# A nanobody at the methionine loop of a MoaF-like protein

Let's begin with a methionine. It sits in a loop of small residues on our target, a MoaF-like domain-containing protein from Pseudonocardiaceae, and our nanobody meets it backbone to backbone. Every structure and binding effect you'll meet here is inferred by computation, not observed.

Here is the target: MAAQLVGKTFAADLGPLQVRCTYESATRMTFVVTSGAGMTADGHTETVDVEIVEIRPQVYLVSWQEADGATVVHVEDLAASTLQSIVTLDGRLHRLTGTIKEI

And here is our starting nanobody: EVQLVESGGGLVQPGGSLRLSCAASGRTSSLKTAGWYRQAPGKGRELVAGISADGSGTGYADSVKGRFTISRDNAKNTLYLQMNSLRPEDTAVYYCAFAKRDRGYFLEELFDYWGQGTLVTVSS

In silico complex, binder last:
Amino acid sequence: MAAQLVGKTFAADLGPLQVRCTYESATRMTFVVTSGAGMTADGHTETVDVEIVEIRPQVYLVSWQEADGATVVHVEDLAASTLQSIVTLDGRLHRLTGTIKEI
Amino acid sequence: EVQLVESGGGLVQPGGSLRLSCAASGRTSSLKTAGWYRQAPGKGRELVAGISADGSGTGYADSVKGRFTISRDNAKNTLYLQMNSLRPEDTAVYYCAFAKRDRGYFLEELFDYWGQGTLVTVSS
């Protein structure tokens, strides 16, 4: 179900926040913050356990928890090259939108 | 209880430099992620720079990248902001802040302790 993601690296551009995501398997992803724009440290890297759900061809719901307690949900629409990102931390929901492209 | 006192603000000409300090006292063992914020007259408070608990990770707002440097001395419980090549748009009250937990994010709502602010005026 996640064959279009596994083994690939994507550039996520959420405006000031820019991240590189590598799907190492259907359950593991490593992200590197390439530009944190003050929101996080540049170069911050974390490998997370992901759950990937194919909503429809080329559209994926991806979720994970980060070590600092953040919960992240992405809707990755590879057909439209769009990304919706929701980060929840300390009971507050943060919404970012942007683009996602295989690199 | 934690007390944060900023110092080093003042009047400076464009192109000049200032070094802000934030001295922490009280229960300083709880101080982790830190940052500097600023608020210009009539504007909201914005992030300037953030730094991880051990000092190894830093992040900067695009408007100050390459001109400002955040650092910390954990032995002295002091946070610093070196401000070079100052511009009139850097005029603001600068606030230091600390979080109780080591955070991967420098979001305003994650900071638990805030200083009273120090005024920086950059005037041509």

We number each chain sequentially, without an antibody scheme. That methionine is the target's Met39, in the loop from Gly36 to Asp42. The binder's CDR2 and neighboring framework follow this loop, while CDR3 reaches across to the target's Glu66, Asp68 and the stretch from Val87 to His94.

## CDR2 and the edge of CDR3

Our first mutant, with serine in place of Gly59 in CDR2, is predicted to be a stronger hit than the starting design. Glycine only grazes the target's loop. Serine nestles against it, hydrogen-bonding to Asp42 and to the backbone of Ala37, Gly38 and Thr40. A small hydroxyl seems well suited to all that exposed backbone, and this becomes the best design so far.

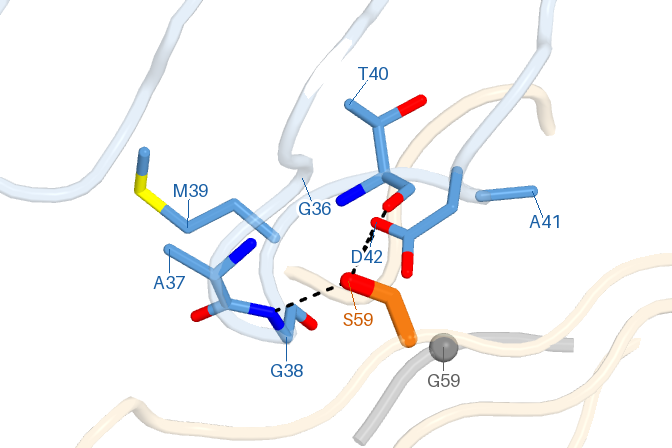
Serine in place of Gly59 beside target residues Gly36 to Asp42, with the old side chain gray, the new one orange and the target blue. Only one of the repeated predictions is pictured each time, with dashes for its possible hydrogen bonds; the discussion ignores those that don't recur across predictions.

With lysine in place of Leu110 in CDR3, modeling suggests a large loss of affinity. Leucine rests against the target's Leu89 and Asp90; the mutant finds no dependable binding position. Perhaps a long, charged chain is awkward beside Leu89, even with an acid nearby.

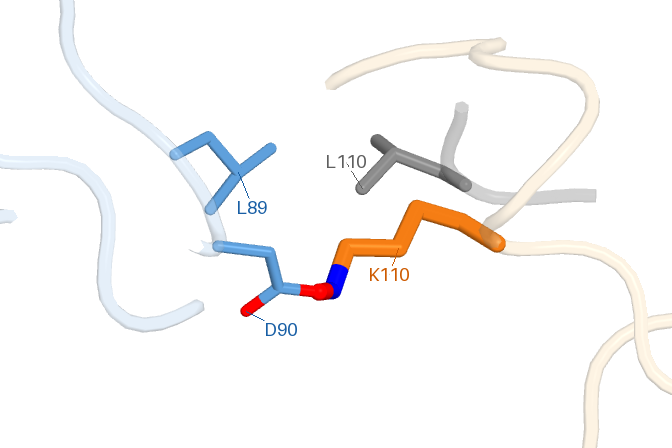
Lysine in place of Leu110, with the target's Leu89 and Asp90.

Swap in phenylalanine in place of Ser59, and we expect a much weaker binder. The complex can't be placed reliably. The ring lacks serine's hydroxyl and probably crowds the target's loop, so we keep serine.

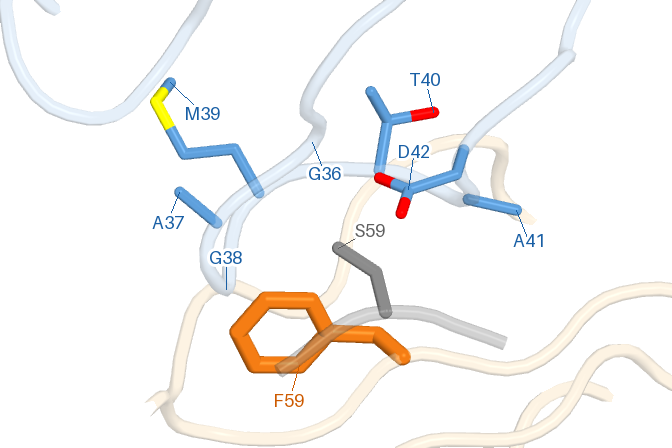
Phenylalanine in place of Ser59, beside the target's Gly36 to Asp42.

## The middle of CDR3

All told, the mutant with lysine in place of Tyr105 is predicted to bind more weakly. Tyrosine hydrogen-bonds to the target's Glu66 and leans on Asp68, Val87 and Leu89. Lysine makes salt bridges to both acids but gives up the packing, and the binder's Gly104 loses its bond to Asp68. Charge pairing apparently can't replace the ring.

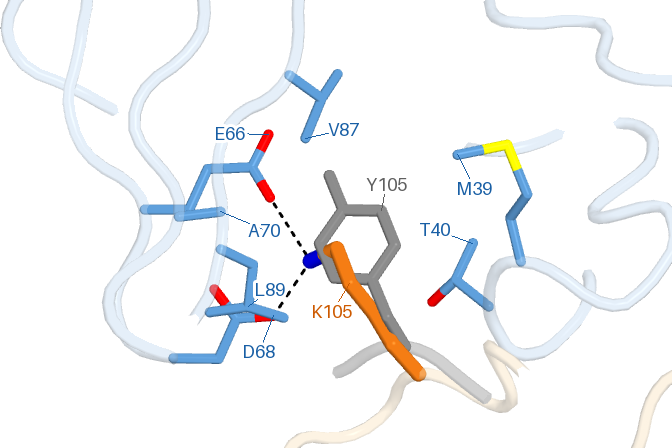
Lysine in place of Tyr105, near the target's Glu66, Asp68, Val87 and Leu89.

Next, glutamate in place of Gly104, together with alanine in place of Phe106, gives a steep predicted drop in affinity. No trustworthy complex emerges. Gly104's backbone normally bonds to the target's Thr40 and Asp68, while Phe106 lies along Gly38 to Ala41. Either an acid near Asp68 or the missing ring could be responsible.

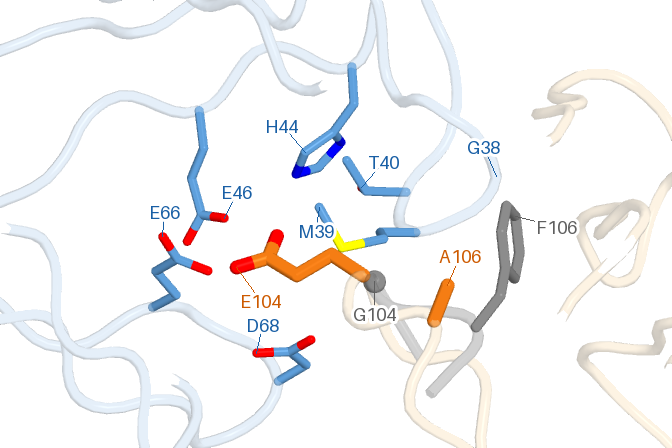
Glutamate in place of Gly104 and alanine in place of Phe106, overlaid on the earlier pose near the target's Met39, Thr40 and Asp68.

If we introduce arginine in place of Phe106, we see far looser binding in the model, with no settled pose. Phenylalanine both covers the target's loop and pairs its backbone with Met39. Arginine has that same backbone, so the side chain appears to matter in its own right.

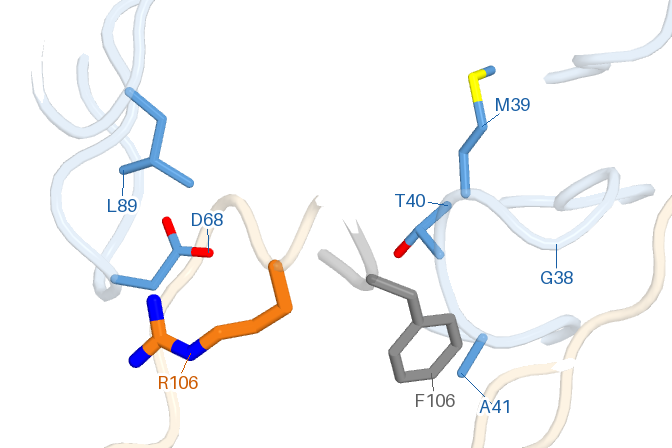
Arginine in place of Phe106, overlaid on the earlier pose beside the target's Gly38 to Ala41.

The binder with asparagine in place of Gly104 and proline in place of Tyr105 is a much weaker predicted hit than the best design so far. Its placement is uncertain. Proline removes the ring that meets the target's Val87 and Leu89, and either edit could distort the backbone facing Thr40 and Asp68.

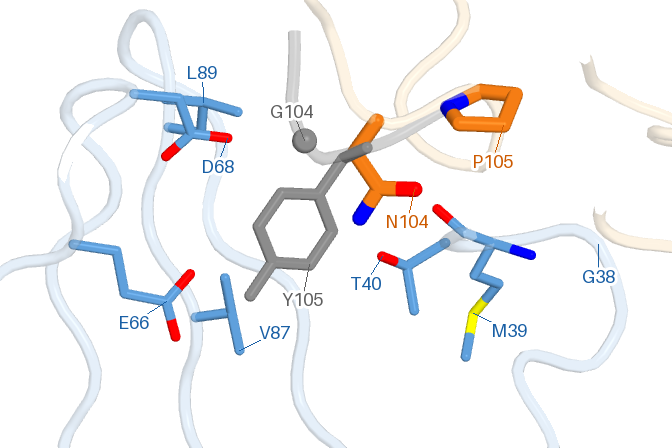
Asparagine in place of Gly104 and proline in place of Tyr105, overlaid on the earlier pose near the target's Thr40, Glu66, Asp68 and Val87.

With asparagine in place of Arg103 and phenylalanine in place of Gly104, modeling suggests affinity falls sharply. We get no credible arrangement. Arg103's salt bridge to the target's Asp90 is no longer possible, and a ring may not fit where glycine sits, but we can't separate those effects.

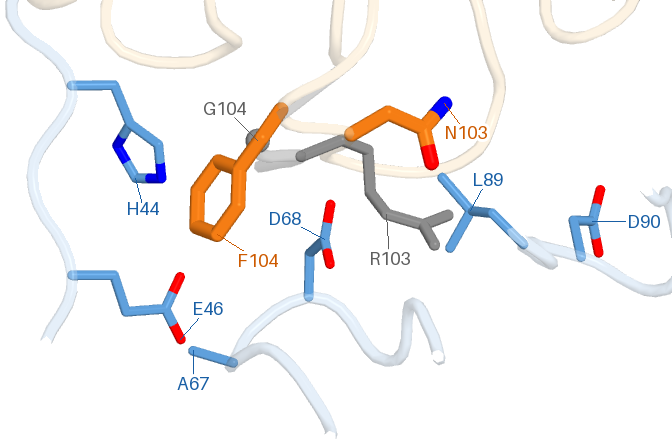
Asparagine in place of Arg103 and phenylalanine in place of Gly104, near the target's Asp68, Leu89 and Asp90.

Put tryptophan in place of Tyr105, and the binder ends up stronger, by prediction. Tryptophan keeps the hydrogen bond to the target's Glu66 and the contact with Val87 and Leu89, and now reaches Leu17, Met39 and Thr40. The broader ring seems to fill this largely nonpolar space better, although the binder's Ser59 loses some of its loop contacts. We carry tryptophan forward.

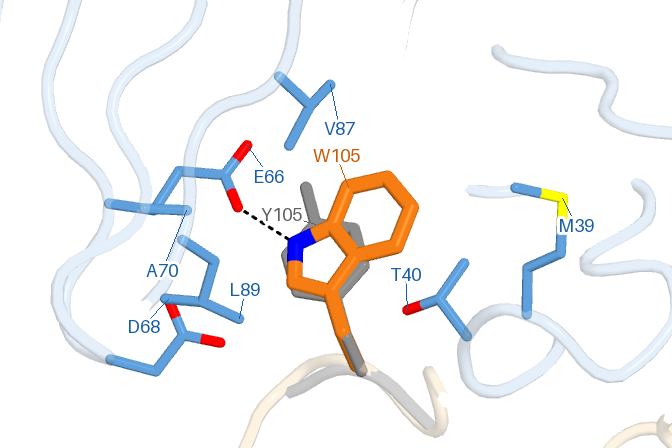
Tryptophan in place of Tyr105, among the target's Met39, Thr40, Glu66, Val87 and Leu89.

## CDR2 and the flanks of CDR3

Overall, the mutant with methionine in place of Ser59 and threonine in place of Arg101, in CDR3, is expected to bind far more weakly. It has no convincing pose. Methionine can't reproduce serine's bonds to the target's Gly38 and Thr40. Arg101 by now only brushes Asp68 and Asp90, but that doesn't clear its edit.

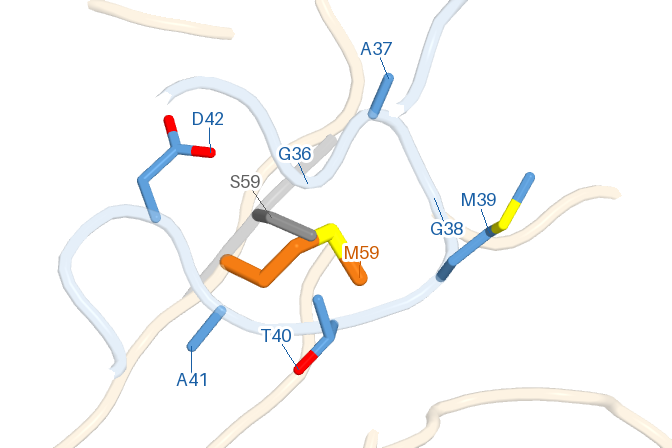
Methionine in place of Ser59, beside the target's Gly36 to Asp42.

Glycine in place of both Ala53 and Ser59, in CDR2, brings a predicted loss of affinity. Position 53 makes no lasting contact either way. Position 59 loses its hydrogen bonds, and the binder's Leu47, Trp105 and Phe106 each shed contact with the target's loop. That fits our first mutant, though the edit at 53 may contribute.

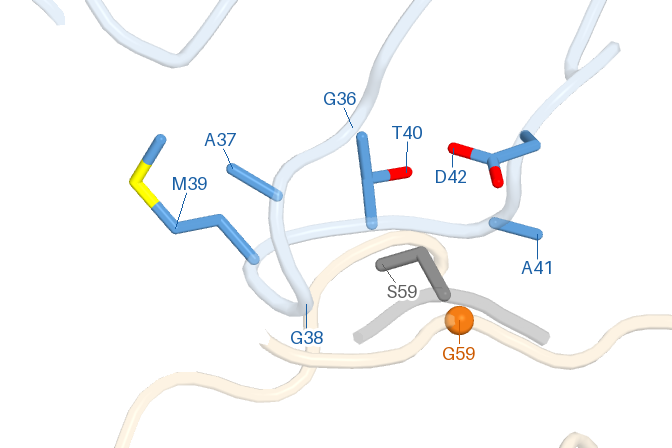
Glycine in place of Ser59, beside the target's Gly36 to Asp42.

If we put tyrosine in place of Arg101, the model gives us much looser binding and no reliable pose. Arginine's faint contacts with the target's Asp68 and Asp90 don't explain this. Its charge may matter at a distance, or it may help shape CDR3.

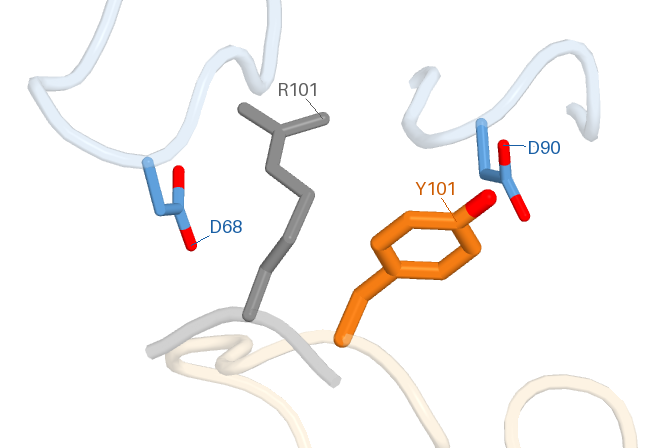
Tyrosine in place of Arg101, with the target's Asp68 and Asp90.

The binder with aspartate in place of Ser59 and isoleucine in place of Leu107, in CDR3, is a far weaker hit in the calculation. Its position can't be pinned down. Aspartate brings negative charge near the target's backbone carbonyls and Asp42, while isoleucine reshapes a side chain that lies against Met39 and His94. Either could be costly.

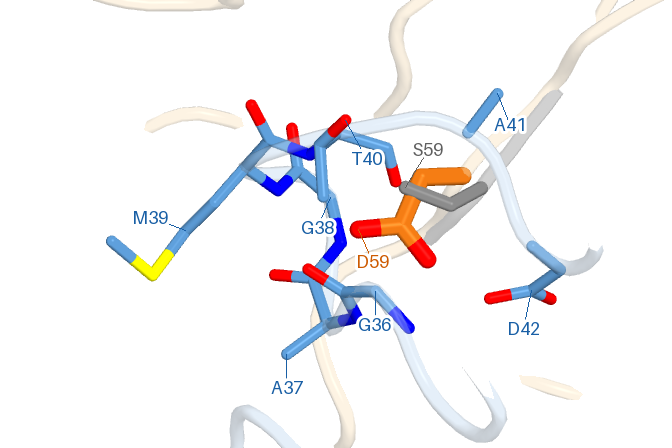
Aspartate in place of Ser59, overlaid on the earlier pose beside the target's Gly36 to Asp42.

With isoleucine in place of Thr58 in CDR2, modeling suggests the binder roughly retains its affinity. Both residues hydrogen-bond to the target's Asp42 backbone to backbone, which presumably leaves the side chain little to do. Threonine stays in the best design so far.

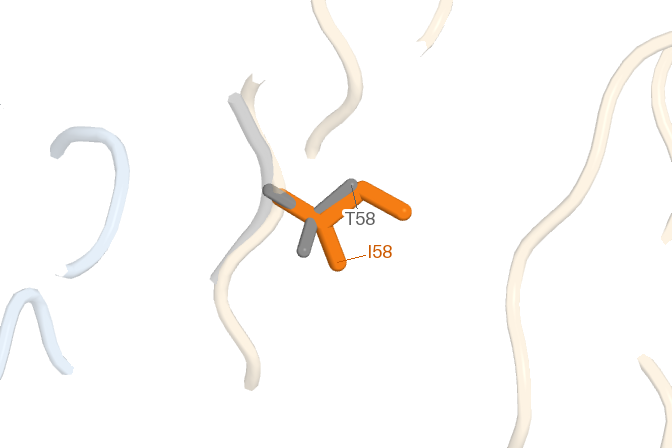
Isoleucine in place of Thr58, with no target residue close enough to be drawn.

## Facing the target's loop and Leu89

Swap in serine in place of Phe106 and phenylalanine in place of Leu110, and we expect a much weaker binder. No clear complex forms in the model. One edit strips the ring from the target's Met39 loop and the other adds bulk beside Leu89 and Asp90; their effects are entangled.

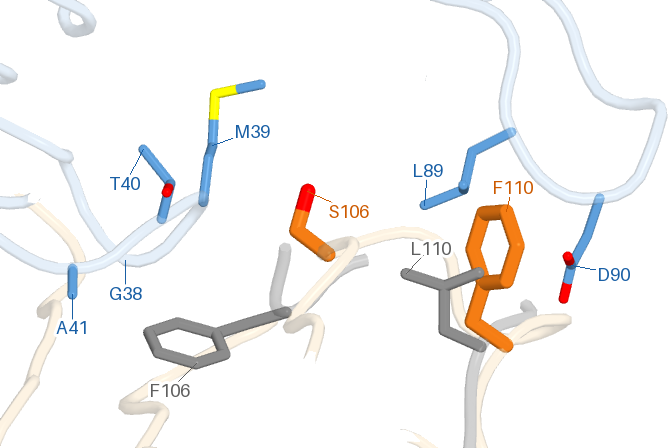
Serine in place of Phe106 and phenylalanine in place of Leu110, overlaid on the earlier pose near the target's Met39, Leu89 and Asp90.

All told, the mutant with leucine in place of Phe106 and methionine in place of Leu110 is computed to bind far more weakly. Both edits stay hydrophobic, yet the pose is unresolved. Shape may matter along the target's Gly38 to Ala41, beside Leu89, or in both places.

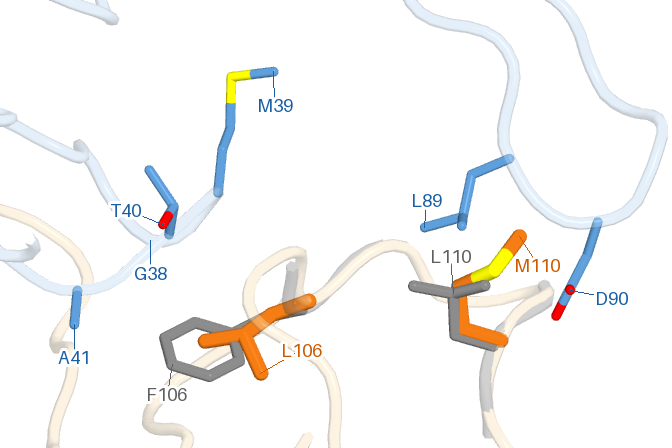
Leucine in place of Phe106 and methionine in place of Leu110, near the target's Gly38 to Ala41, Leu89 and Asp90.

Tyrosine in place of Ser59 gives a large predicted loss, with no dependable pose. Tyrosine has a hydroxyl too, but at the end of a bulky ring, probably too far out to copy serine's bonds to the target's Gly38 and Thr40.

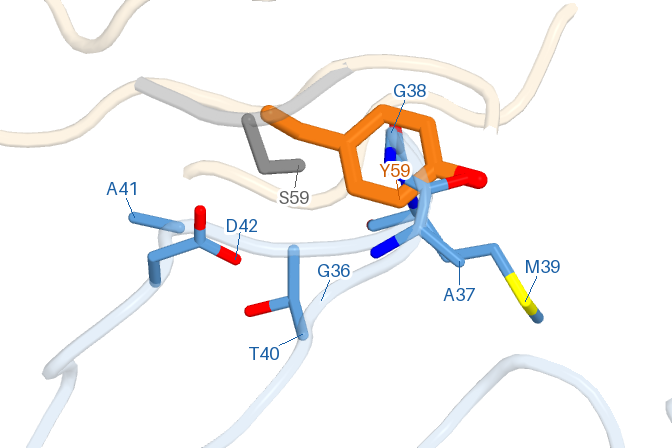
Tyrosine in place of Ser59, overlaid on the earlier pose beside the target's Gly36 to Asp42.

If we introduce aspartate in place of Thr58 and serine in place of Leu110, we see much tighter predicted binding. Asp58 keeps the backbone bond to the target's Asp42, while Ser110 only skims Leu89. Elsewhere, the binder's Glu108 gains a salt bridge to Arg92, Glu109 settles against Asp90, and Trp105 trades its Leu89 contact for a backbone bond to Asp68. A smaller residue at 110 may let CDR3 reseat, but neither edit is tested alone. We keep both.

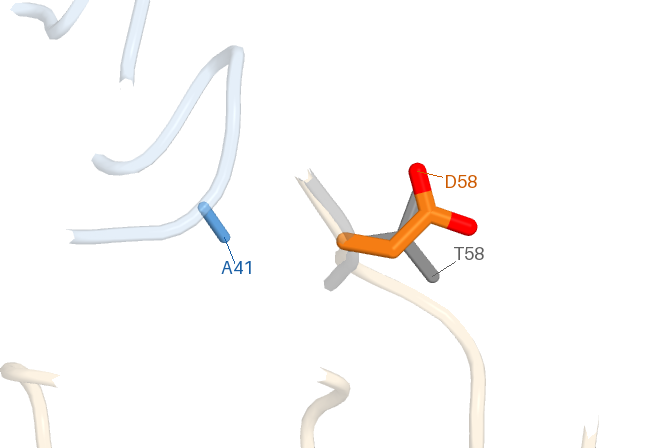
Aspartate in place of Thr58, with the target's Ala41.

## What this target wants

That mutant is our best overall, carrying Asp58, Ser59, Trp105 and Ser110. It has a confidently modeled interface and is predicted to bind far better than the start.

Here is its sequence: EVQLVESGGGLVQPGGSLRLSCAASGRTSSLKTAGWYRQAPGKGRELVAGISADGSGDSYADSVKGRFTISRDNAKNTLYLQMNSLRPEDTAVYYCAFAKRDRGWFLEESFDYWGQGTLVTVSS

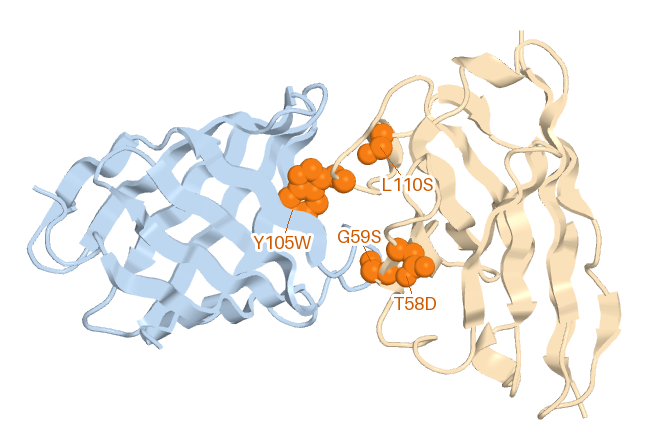
The whole final complex, with the target pale blue, the binder pale orange and the side chains that differ from the start as orange spheres.

Along the target's Met39 loop, the predictions favor backbone pairing from binder positions 58, 60 and 106, a small hydroxyl at 59, and phenylalanine's ring at 106. At 105 they favor tryptophan, which touches the target's Leu17, Met39 and Val87 while bonding to Glu66.

Around that core, the favored design has arginines at 101 and 103 facing the target's Asp68 and Asp90, and glutamates at 108 and 109 facing Arg92. Gly104 looks worth keeping, though it is only ever edited alongside a neighbor. Aspartate at 58 and serine at 110 are favored as a pair.

What should you avoid? The predictions count against bulky rings at 59, tyrosine at 101, lysine at 110, and trading the aromatic ring at 105 or 106 for a positive charge, however inviting the target's nearby acids look.